# Notes on a nanobody at a helical groove beside a polar loop

The target, a helix-turn-helix transcriptional regulator from Bacteroidota, poses two chemical problems at once. Its helices offer a greasy strip (Val61, Ile64, Leu65, Met71) edged by small polar residues (Ser57, Thr60). Beside it lies a loop, Gly23-Lys24-Thr25, with exposed backbone and little to grip. A binder has to deal with both surfaces. Every structure and every outcome below is computed, not measured: the effects on binding are a prediction model's reasonable guesses.

Target: MQQENSEELSEREREVLQKIALGKTNKEVANELFISTHTVISHRKNITRKLGIKTVSGLTVYAILNQIISMEDIS

Starting nanobody: QVQLVESGGGLVQAGDSLRLSCAASGRFSDNGIIAWFRQAPGKEREFVAAILWSDGVTYYADSVRGRFTISKDNAKNTVNLRMNSLKSEDTAIYYCAALQPPGDDDDDGGKRKLYWGQGTQVTVSS

Co-folded model of the target and the binder:
Amino acid sequence: MQQENSEELSEREREVLQKIALGKTNKEVANELFISTHTVISHRKNITRKLGIKTVSGLTVYAILNQIISMEDIS
Amino acid sequence: QVQLVESGGGLVQAGDSLRLSCAASGRFSDNGIIAWFRQAPGKEREFVAAILWSDGVTYYADSVRGRFTISKDNAKNTVNLRMNSLKSEDTAIYYCAALQPPGDDDDDGGKRKLYWGQGTQVTVSS
Repeated sequence: MQQENSEELSEREREVLQKIALGKTNKEVANELFISTHTVISHRKNITRKLGIKTVSGLTVYAILNQIISMEDIS
Repeated sequence: QVQLVESGGGLVQAGDSLRLSCAASGRFSDNGIIAWFRQAPGKEREFVAAILWSDGVTYYADSVRGRFTISKDNAKNTVNLRMNSLKSEDTAIYYCAALQPPGDDDDDGGKRKLYWGQGTQVTVSS
């Protein structure tokens, strides 16, 4: 894992973050994005590393603060 | 499930302080998020501050950073918002919200649930 670039989330990583912030399980994320649950877990690890946020709860607040999700989308 | 009741709102003058409390009944997830939102007249509900229940990490909207402090009291099962240096722009209905996250293990399931209190009015006059 090299740090030569900005630690911005990739397009796929933002999609994964959005869905976990909305409360989707790994299986639901995998189904919706047409990837394996293993791949979802790998994206979650990369998101955690890039943002420096270790918990699902912290990622959820990050997503709210950065308008990756809206309160209307939470069900 | 969780029921939330806010208290502490009122009419104050600019520069004053207020403390809001959010009392929770029922079970909080250790991974839960308790947050304050507010809605000013004619505007959408906006995020104010949040605290992570397990480790106490806090987050603030830029408009309130340095003036508002969120804290929790595990023994009383409450979350408080201390609001200092209030401005007329802070006038709003303040809502406590609880977001219970899903389980963090793959495939176990867990559904995020969002619970809202009824709100408490804060009015700041100049």

In the starting pose, the binder's Ile33, Phe47, Ala50 and Tyr59 covered target Val61, while its CDR3 ran past Gly23 towards Met71 and Ile74.

## CDR3 beside the Gly23 loop

The first mutant carried p.Gly109Arg and p.Arg112Thr, both in CDR3. Gly109 had only grazed target Thr25; the Arg112 side chain had hydrogen-bonded to the backbone of Ala21 and to Thr60. The pair scored above the start and became the best design so far. Arg109 now brushed Glu28. The Thr112 side chain hydrogen-bonded to the backbone of Ala21, Leu22 and Gly23, its own backbone paired with Leu22, and it packed against Ile74. The compact, polar threonine probably suited this exposed backbone, though the two substitutions were not separated.

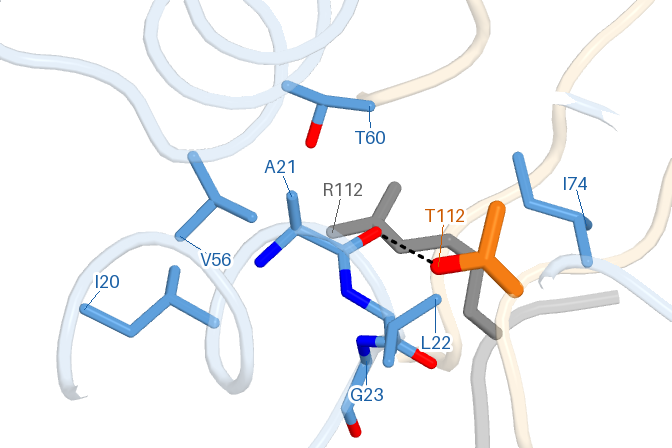
Close-up of p.Arg112Thr, old side chain gray, new one orange and target residues blue, including Ala21, Leu22, Gly23 and Thr60. Throughout, dashed lines are the polar contacts of just the one model drawn; the discussion ignores those that don't recur across predictions.

The next mutant combined p.Asp107Asn with p.Thr112Gly. Asp107 had lightly touched Thr25 and Lys27, and Thr112 held the backbone contacts just described. Predicted affinity decreased sharply, and the best design stayed as it was. The model could no longer place this binder with confidence, so there were no new contacts to read. Glycine has no side chain to replace threonine's hydrogen bonds, a likely part of the loss, but Asn107 may have contributed.

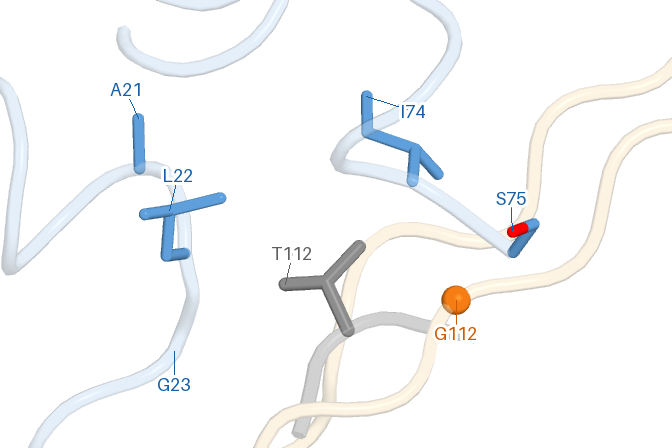
Close-up of p.Thr112Gly, with target residues Ala21, Leu22, Gly23 and Ile74.

p.Thr112Arg was then tested alone, exchanging threonine's backbone contacts for the longer, charged side chain. It scored below the best design so far, which was kept. Arg112 hydrogen-bonded to the Ala21 backbone and to Thr60, and packed on Thr60 and Ile74. The contacts to the backbone of Leu22 and Gly23 were gone, which may account for the weaker prediction.

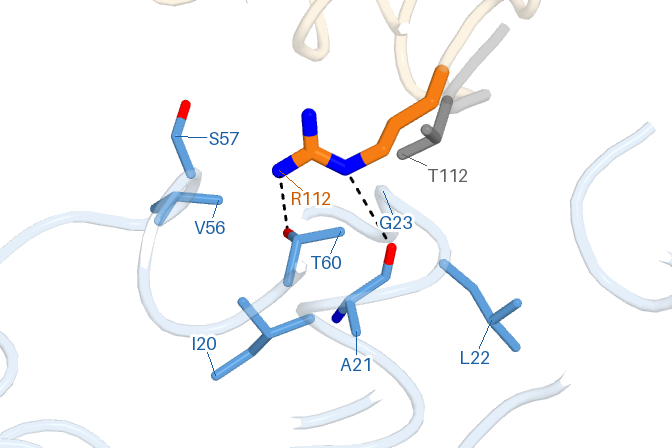
Close-up of p.Thr112Arg, with target residues Ala21, Leu22, Gly23 and Thr60.

p.Gly110Ile changed a CDR3 residue that had only skimmed Gly23. The modelled interaction got weaker, and the substitution was dropped. Ile110 found no lasting contact of its own. Nearby, Pro101 gained packing on Ser57 and Asp108 on Thr25, but Thr112 lost its bonds to Ala21 and Leu22 and its packing on Ile74. The bulkier side chain may have disturbed the loop around it.

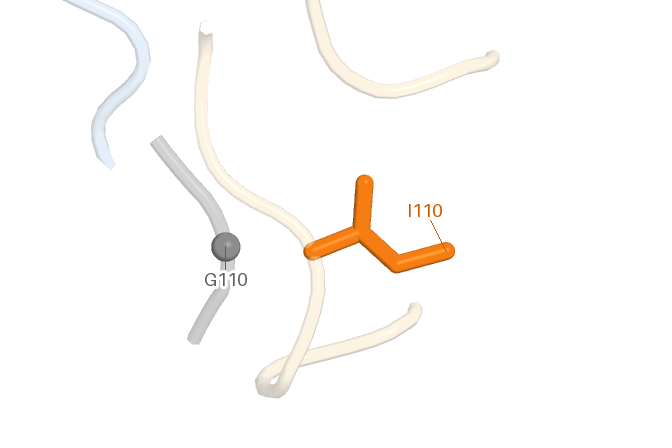
Close-up of p.Gly110Ile, the old binder laid onto the new pose, with no target residue close enough to be drawn.

## The base of CDR3 and the CDR1 edge

p.Leu114Ala shortened a side chain that had packed on target Met71 and Ile74. The mutant scored above its parent and became the best design so far. Ala114 made only light contact with the same two residues, and Tyr59 lost its packing on Leu65. With fewer contacts in view, the pose does not explain the gain.

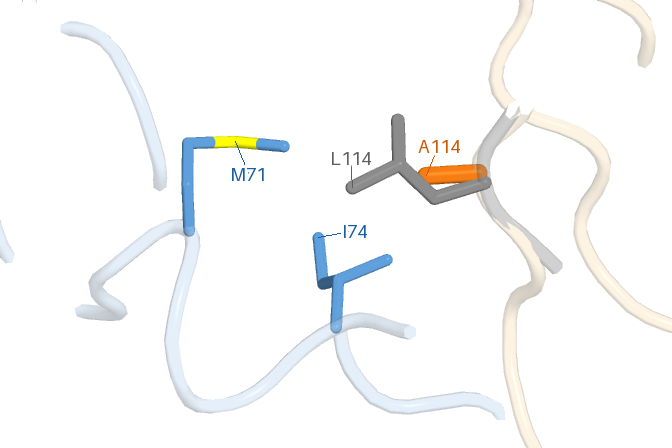
Close-up of p.Leu114Ala, with target residues Met71 and Ile74.

In CDR1, p.Asn31Asp replaced a neutral residue lying lightly against Ser57. Predicted affinity decreased, so Asn31 stayed. Asp31 did make a hydrogen bond from its backbone to Ser57, but Pro101 lost its packing on Val56. The added negative charge gained no partner of its own, a possible reason for the drop.

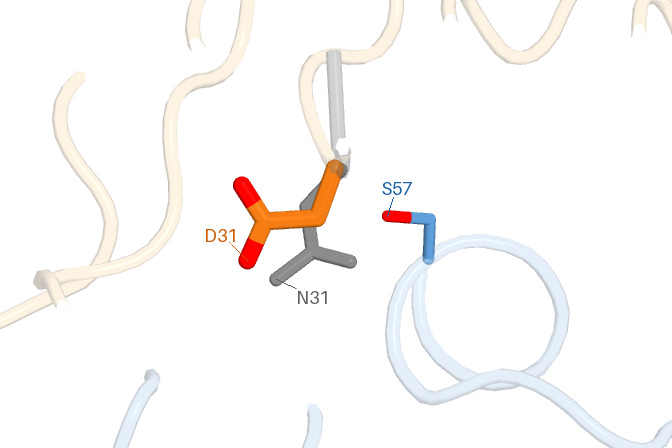
Close-up of p.Asn31Asp, with target residue Ser57.

p.Thr112Arg was tried again, now beside Ala114. Thr112 had been hydrogen-bonding to the backbone of Ala21 and Gly23, pairing with Leu22 through its backbone, and packing on Leu22 and Ile74. Once more the mutant scored below the best design so far, which did not change. The Arg112 side chain bonded to the Ala21 backbone and to Thr60, also packing on Thr60, while its backbone bonded to Ser75. Pro101 let go of Val56. These new partners apparently did not make up for the lost contacts at Leu22 and Gly23.

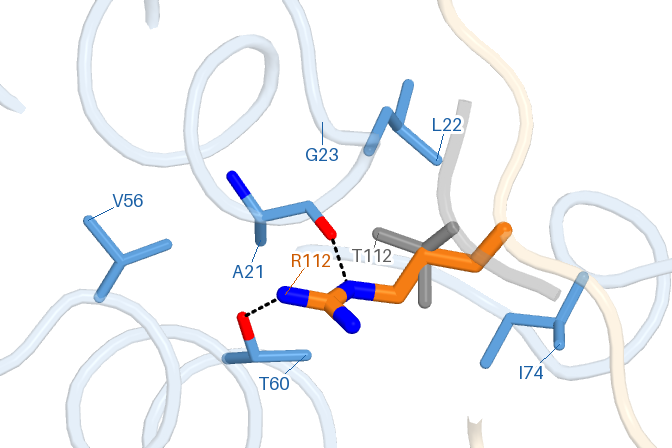
Close-up of p.Thr112Arg beside Ala114, with target residues Ala21, Leu22, Gly23, Thr60 and Ile74.

## CDR2 over the Val61 helix

p.Tyr59Ser altered a CDR2 aromatic that had packed on Gly58 and Val61. The modelled interaction got far weaker, and Tyr59 was retained. Ser59 only grazed Val61, and Pro101 lost Val56. A small polar side chain probably could not replace the broad aromatic surface.

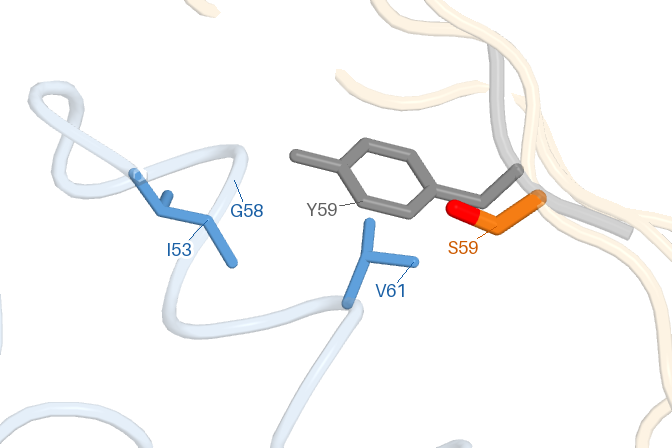
Close-up of p.Tyr59Ser, with target residues Ile53, Gly58 and Val61.

One mutant joined p.Leu52Ile, p.Leu99Tyr and p.Pro102Phe. Leu52 had packed on Ser57 and Gly58, Leu99 had lain lightly against Ile64 and Met71, and Pro102 had packed on Gly23. It scored far below the best design so far, which stood. The Tyr99 side chain bonded to the Ala21 backbone and packed on Thr60, Met71 and Ile74; Phe102 covered Gly23 and Lys24; Ile52 kept only Ser57. In exchange, Phe47 lost Val61, Tyr59 lost Gly58, and Thr112 lost its Ala21 bond. The bulkier aromatics may have displaced these neighbours, but no single substitution can be blamed.

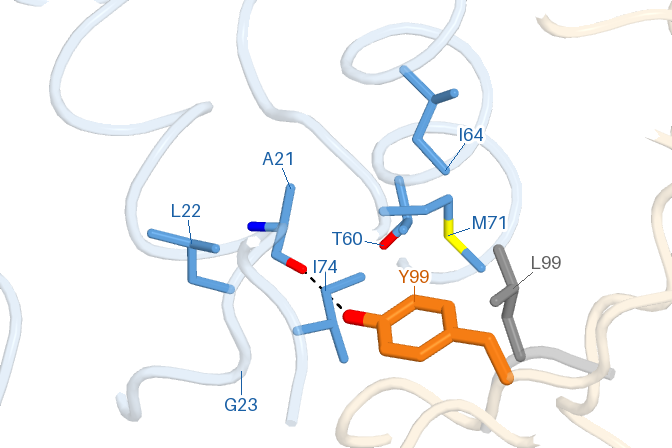
Close-up of p.Leu99Tyr, with target residues Ala21, Thr60, Ile64, Met71 and Ile74.

p.Leu52Arg and p.Lys111Tyr came together next. Leu52 had packed on Ser57 and Gly58, while Lys111 had merely brushed Leu22 and Gly23. Predicted affinity fell heavily and neither was kept. The binder had no trustworthy placement, so its contacts could not be compared. A charged arginine may have been a poor replacement for a packed leucine, although Tyr111 clouds the reading.

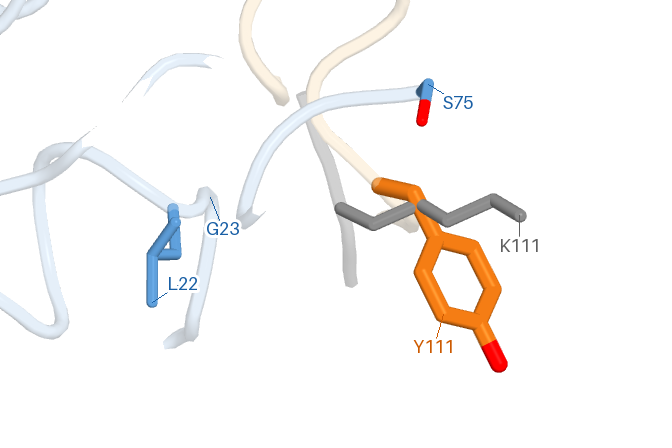
Close-up of p.Lys111Tyr, the variant laid onto the earlier design's pose, with target residues Leu22, Gly23 and Ser75.

p.Tyr59Gln returned to the aromatic over Gly58 and Val61, this time alone. The mutant scored far below its parent, and Tyr59 remained. The model again offered no dependable pose. Glutamine has length but no aromatic ring, so the result fits a need for aromatic, largely nonpolar packing here.

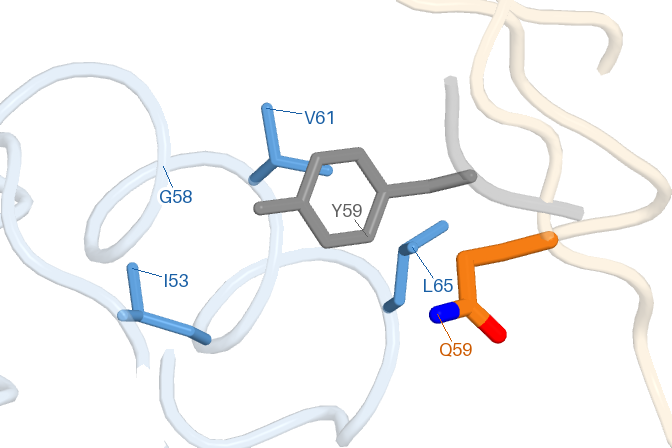
Close-up of p.Tyr59Gln, with target residues Gly58, Val61 and Leu65.

## The CDR3 tip and its neighbours

p.Arg109Ala was paired with p.Gly110Ile. Arg109 had brushed Thr25, and Gly110 had lightly touched Leu22, Gly23 and Lys24. The pair scored below the best design so far and was set aside. Ala109 still grazed Thr25, while Ile110 touched only Gly23. Such small shifts give no firm explanation.

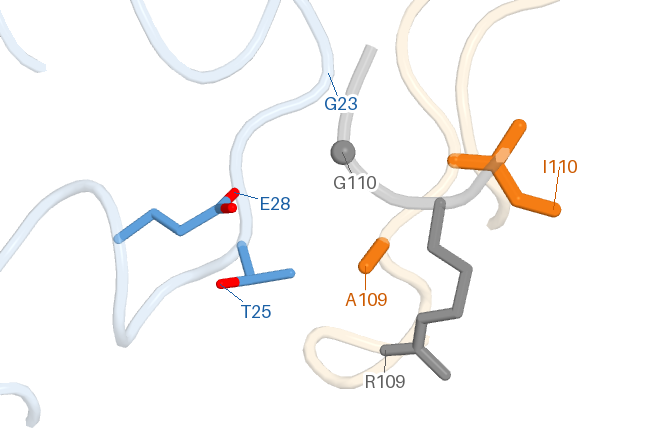
Close-up of p.Arg109Ala and p.Gly110Ile, with target residues Gly23, Thr25 and Glu28.

p.Leu52Tyr, p.Gly110Asp and p.Lys111Ala were combined. Leu52 had packed on Ser57 and Gly58; Gly110 and Lys111 had made only light contacts around Leu22 and Gly23. The modelled interaction weakened greatly, leaving the best design unchanged. No reliable pose emerged. The mutant lost a positive charge at 111 and gained a negative one at 110, but without a pose the contacts cannot show whether that mattered.

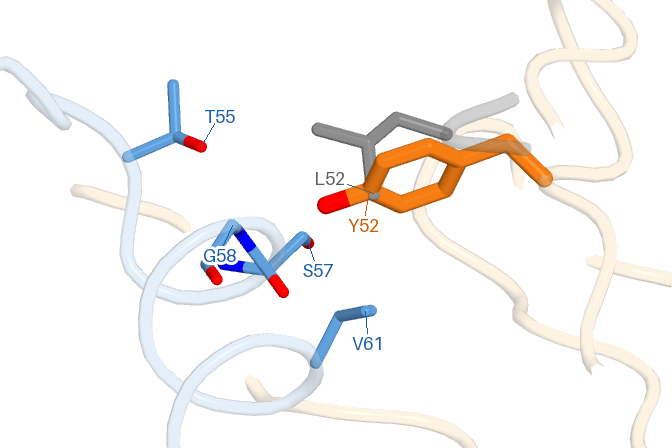
Close-up of p.Leu52Tyr, with target residues Thr55, Ser57, Gly58 and Val61.

The following mutant held p.Asp30Ser, p.Gly110Ile and p.Thr112Arg. Asp30 had no lasting target contact, Gly110 had only light ones, and Thr112 had its bonds to the backbone of Ala21 and Gly23, its pairing with Leu22 and its packing on Leu22 and Ile74. Predicted affinity increased, and all three substitutions were carried forward. Arg112 now hydrogen-bonded to Ser57; Ser30 and Ile110 touched nothing steadily. Pro101 lost Val56 and Pro102 lost Gly23. The contacts do not explain the gain. Ile110 and Arg112 had each scored lower alone in earlier backgrounds, so their effect seems to depend on context, and Ser30 was not isolated.

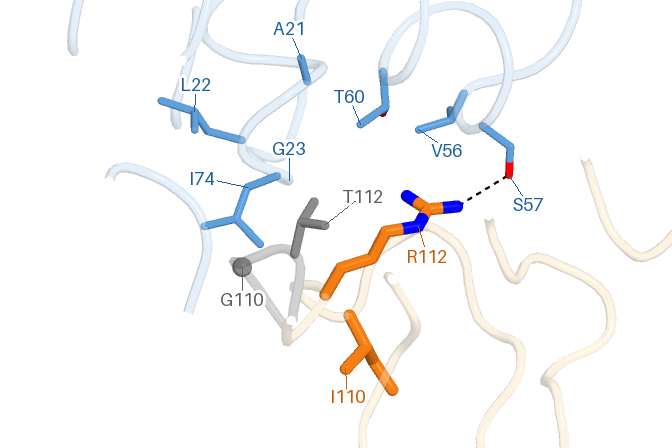
Close-up of p.Thr112Arg and p.Gly110Ile, with target residues Ala21, Leu22, Gly23, Ser57 and Thr60.

## CDR1 against Ser57 and Val61

p.Asn31Asp, p.Ile33Lys and p.Arg112Lys were made together. The Asn31 backbone had bonded to Ser57, Ile33 had packed on Ser57, Thr60 and Val61, and Arg112 had bonded to Ser57. The mutant scored far below the best design so far, which was retained. Its pose was too uncertain to interpret. Placing charged lysine where isoleucine had met Val61 probably hurt, but Asp31 had already scored lower alone, and Lys112 was not isolated.

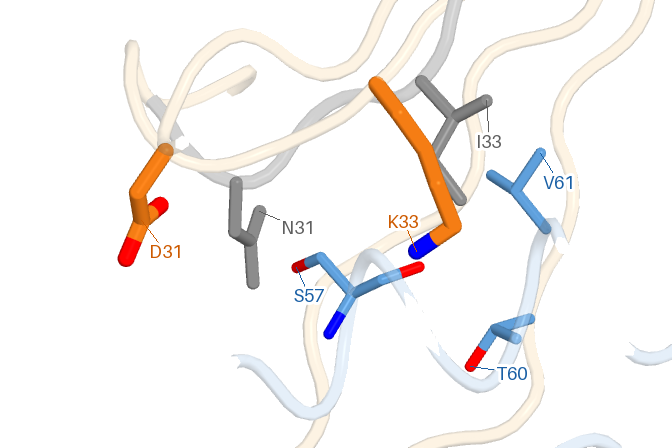
Close-up of p.Asn31Asp and p.Ile33Lys, with target residues Ser57, Thr60 and Val61.

## The CDR3 tip at Thr25 and Glu28

p.Pro102Val and p.Arg109Ala were introduced together. Pro102 had no steady target contact and Arg109 only brushed Gly23. The modelled interaction got stronger, making this the best design so far. Ala109 packed on Thr25 and Ile110 on Val56, while the Lys111 side chain bonded to the Gly23 backbone and formed a salt bridge with Glu28. Val102 remained without contact, and Phe47 lost Ile64. The new pairing of opposite charges may have helped; the share owed to each substitution is unknown.

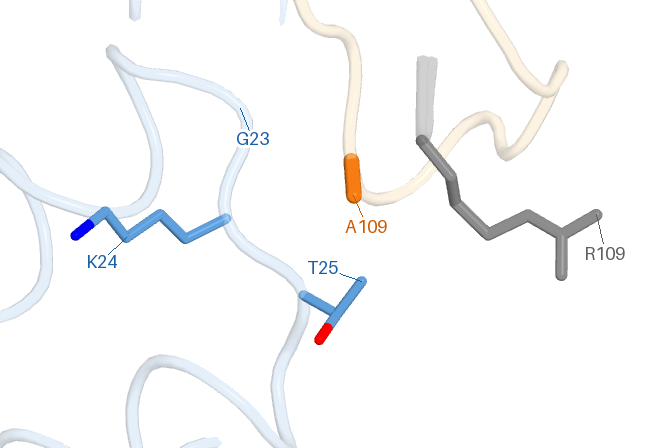
Close-up of p.Arg109Ala, with target residues Gly23, Lys24 and Thr25.

## CDR2 at Ser57 and Val61

p.Leu52Phe and p.Tyr59Gln changed two CDR2 residues at once: Leu52, packed on Ser57, and Tyr59, packed on Gly58 and Val61. Predicted affinity decreased severely, and both originals stayed. Phe52 spread over Ser57, Gly58 and Val61, Gln59 still packed on Val61, Phe47 regained Ile64, and Lys113 reached Ser75. The contact picture therefore does not explain the fall, though Gln59 had also scored far lower alone.

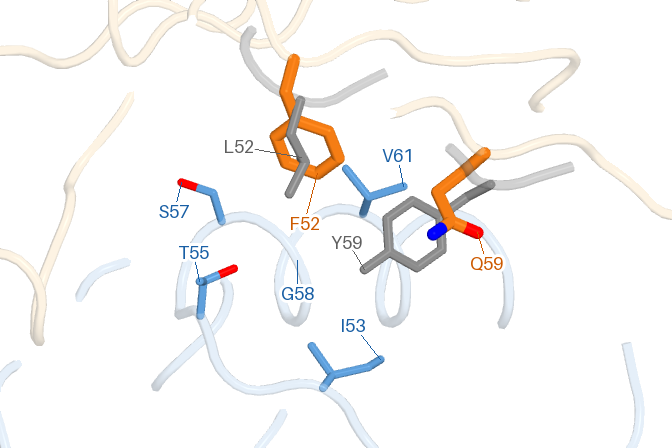
Close-up of p.Leu52Phe and p.Tyr59Gln, with target residues Thr55, Ser57, Gly58 and Val61.

## CDR3 over Thr25

p.Phe28Ile, p.Asp106Thr and p.Ala109Gly formed another combination. Phe28 and Asp106 had no steady target contacts; Ala109 packed on Thr25. The mutant scored level with the best design so far, which was not replaced. Thr106 grazed Thr25, and Gly109 lightly touched Gly23, Lys24 and Thr25. Asp108 packed on Thr25 and bonded to both the backbone and side chain of Asn26. These polar gains may have offset the looser fit of Gly109.

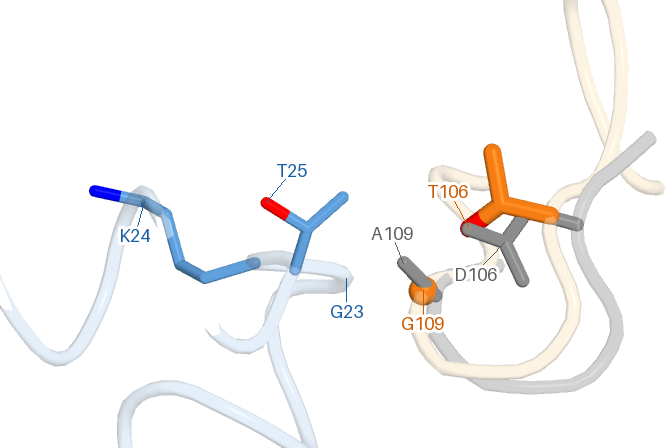
Close-up of p.Ala109Gly and p.Asp106Thr, with target residues Gly23, Lys24 and Thr25.

## The whole interface

The overall best was the mutant that introduced Val102 and Ala109. Against the start it carried p.Asp30Ser, p.Pro102Val, p.Gly109Ala, p.Gly110Ile and p.Leu114Ala, with Arg112 back in place. Its predicted affinity was far above the start's, and its modelled pose was confident.

Final nanobody: QVQLVESGGGLVQAGDSLRLSCAASGRFSSNGIIAWFRQAPGKEREFVAAILWSDGVTYYADSVRGRFTISKDNAKNTVNLRMNSLKSEDTAIYYCAALQPVGDDDDDAIKRKAYWGQGTQVTVSS

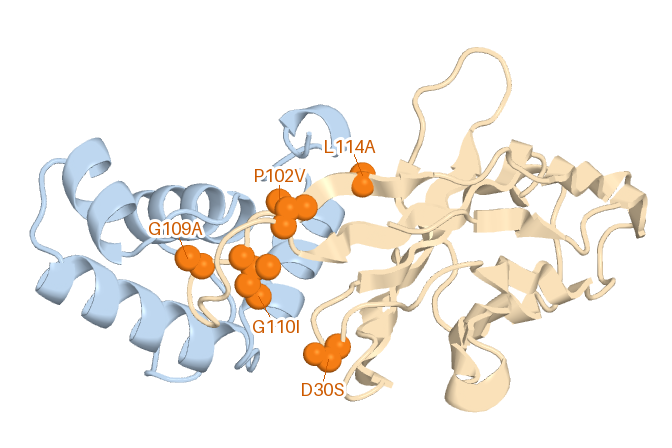
The whole final complex, target pale blue and binder pale orange, with side chains that differ from the start as orange spheres.

## What this target wants from a binder

The predictions favor a nonpolar core over Val61. Binder Ile33, Phe47, Ala50 and Tyr59 pack there, with Leu52 alongside on Ser57. Tyr59 has the clearest support: serine and glutamine each scored far lower alone. Leucine at 52 is the safer choice, since isoleucine, arginine, tyrosine and phenylalanine all came in losing mutants, but always with other substitutions. Phe37 and Trp116 pack on Met71 and were never varied. Near Ile74, small Ala114 was favored over leucine in a direct comparison.

The polar rim asks for more context. Arg112 can bond to Ser57, yet threonine scored higher than arginine when Gly110 was present; arginine did well with Ile110 and Ser30. At 109, alanine and glycine came out level in the latest background, though other residues changed too. Lys111 is worth keeping for Gly23 and Glu28, with the caution that its replacements were never tested alone.

The predictions advise against aspartate at 31, polar replacements at 59, and, more tentatively, charge at 33 or 52. They also favor testing CDR3 substitutions in combination, because the same residue at 110 or 112 fared differently as its neighbours changed.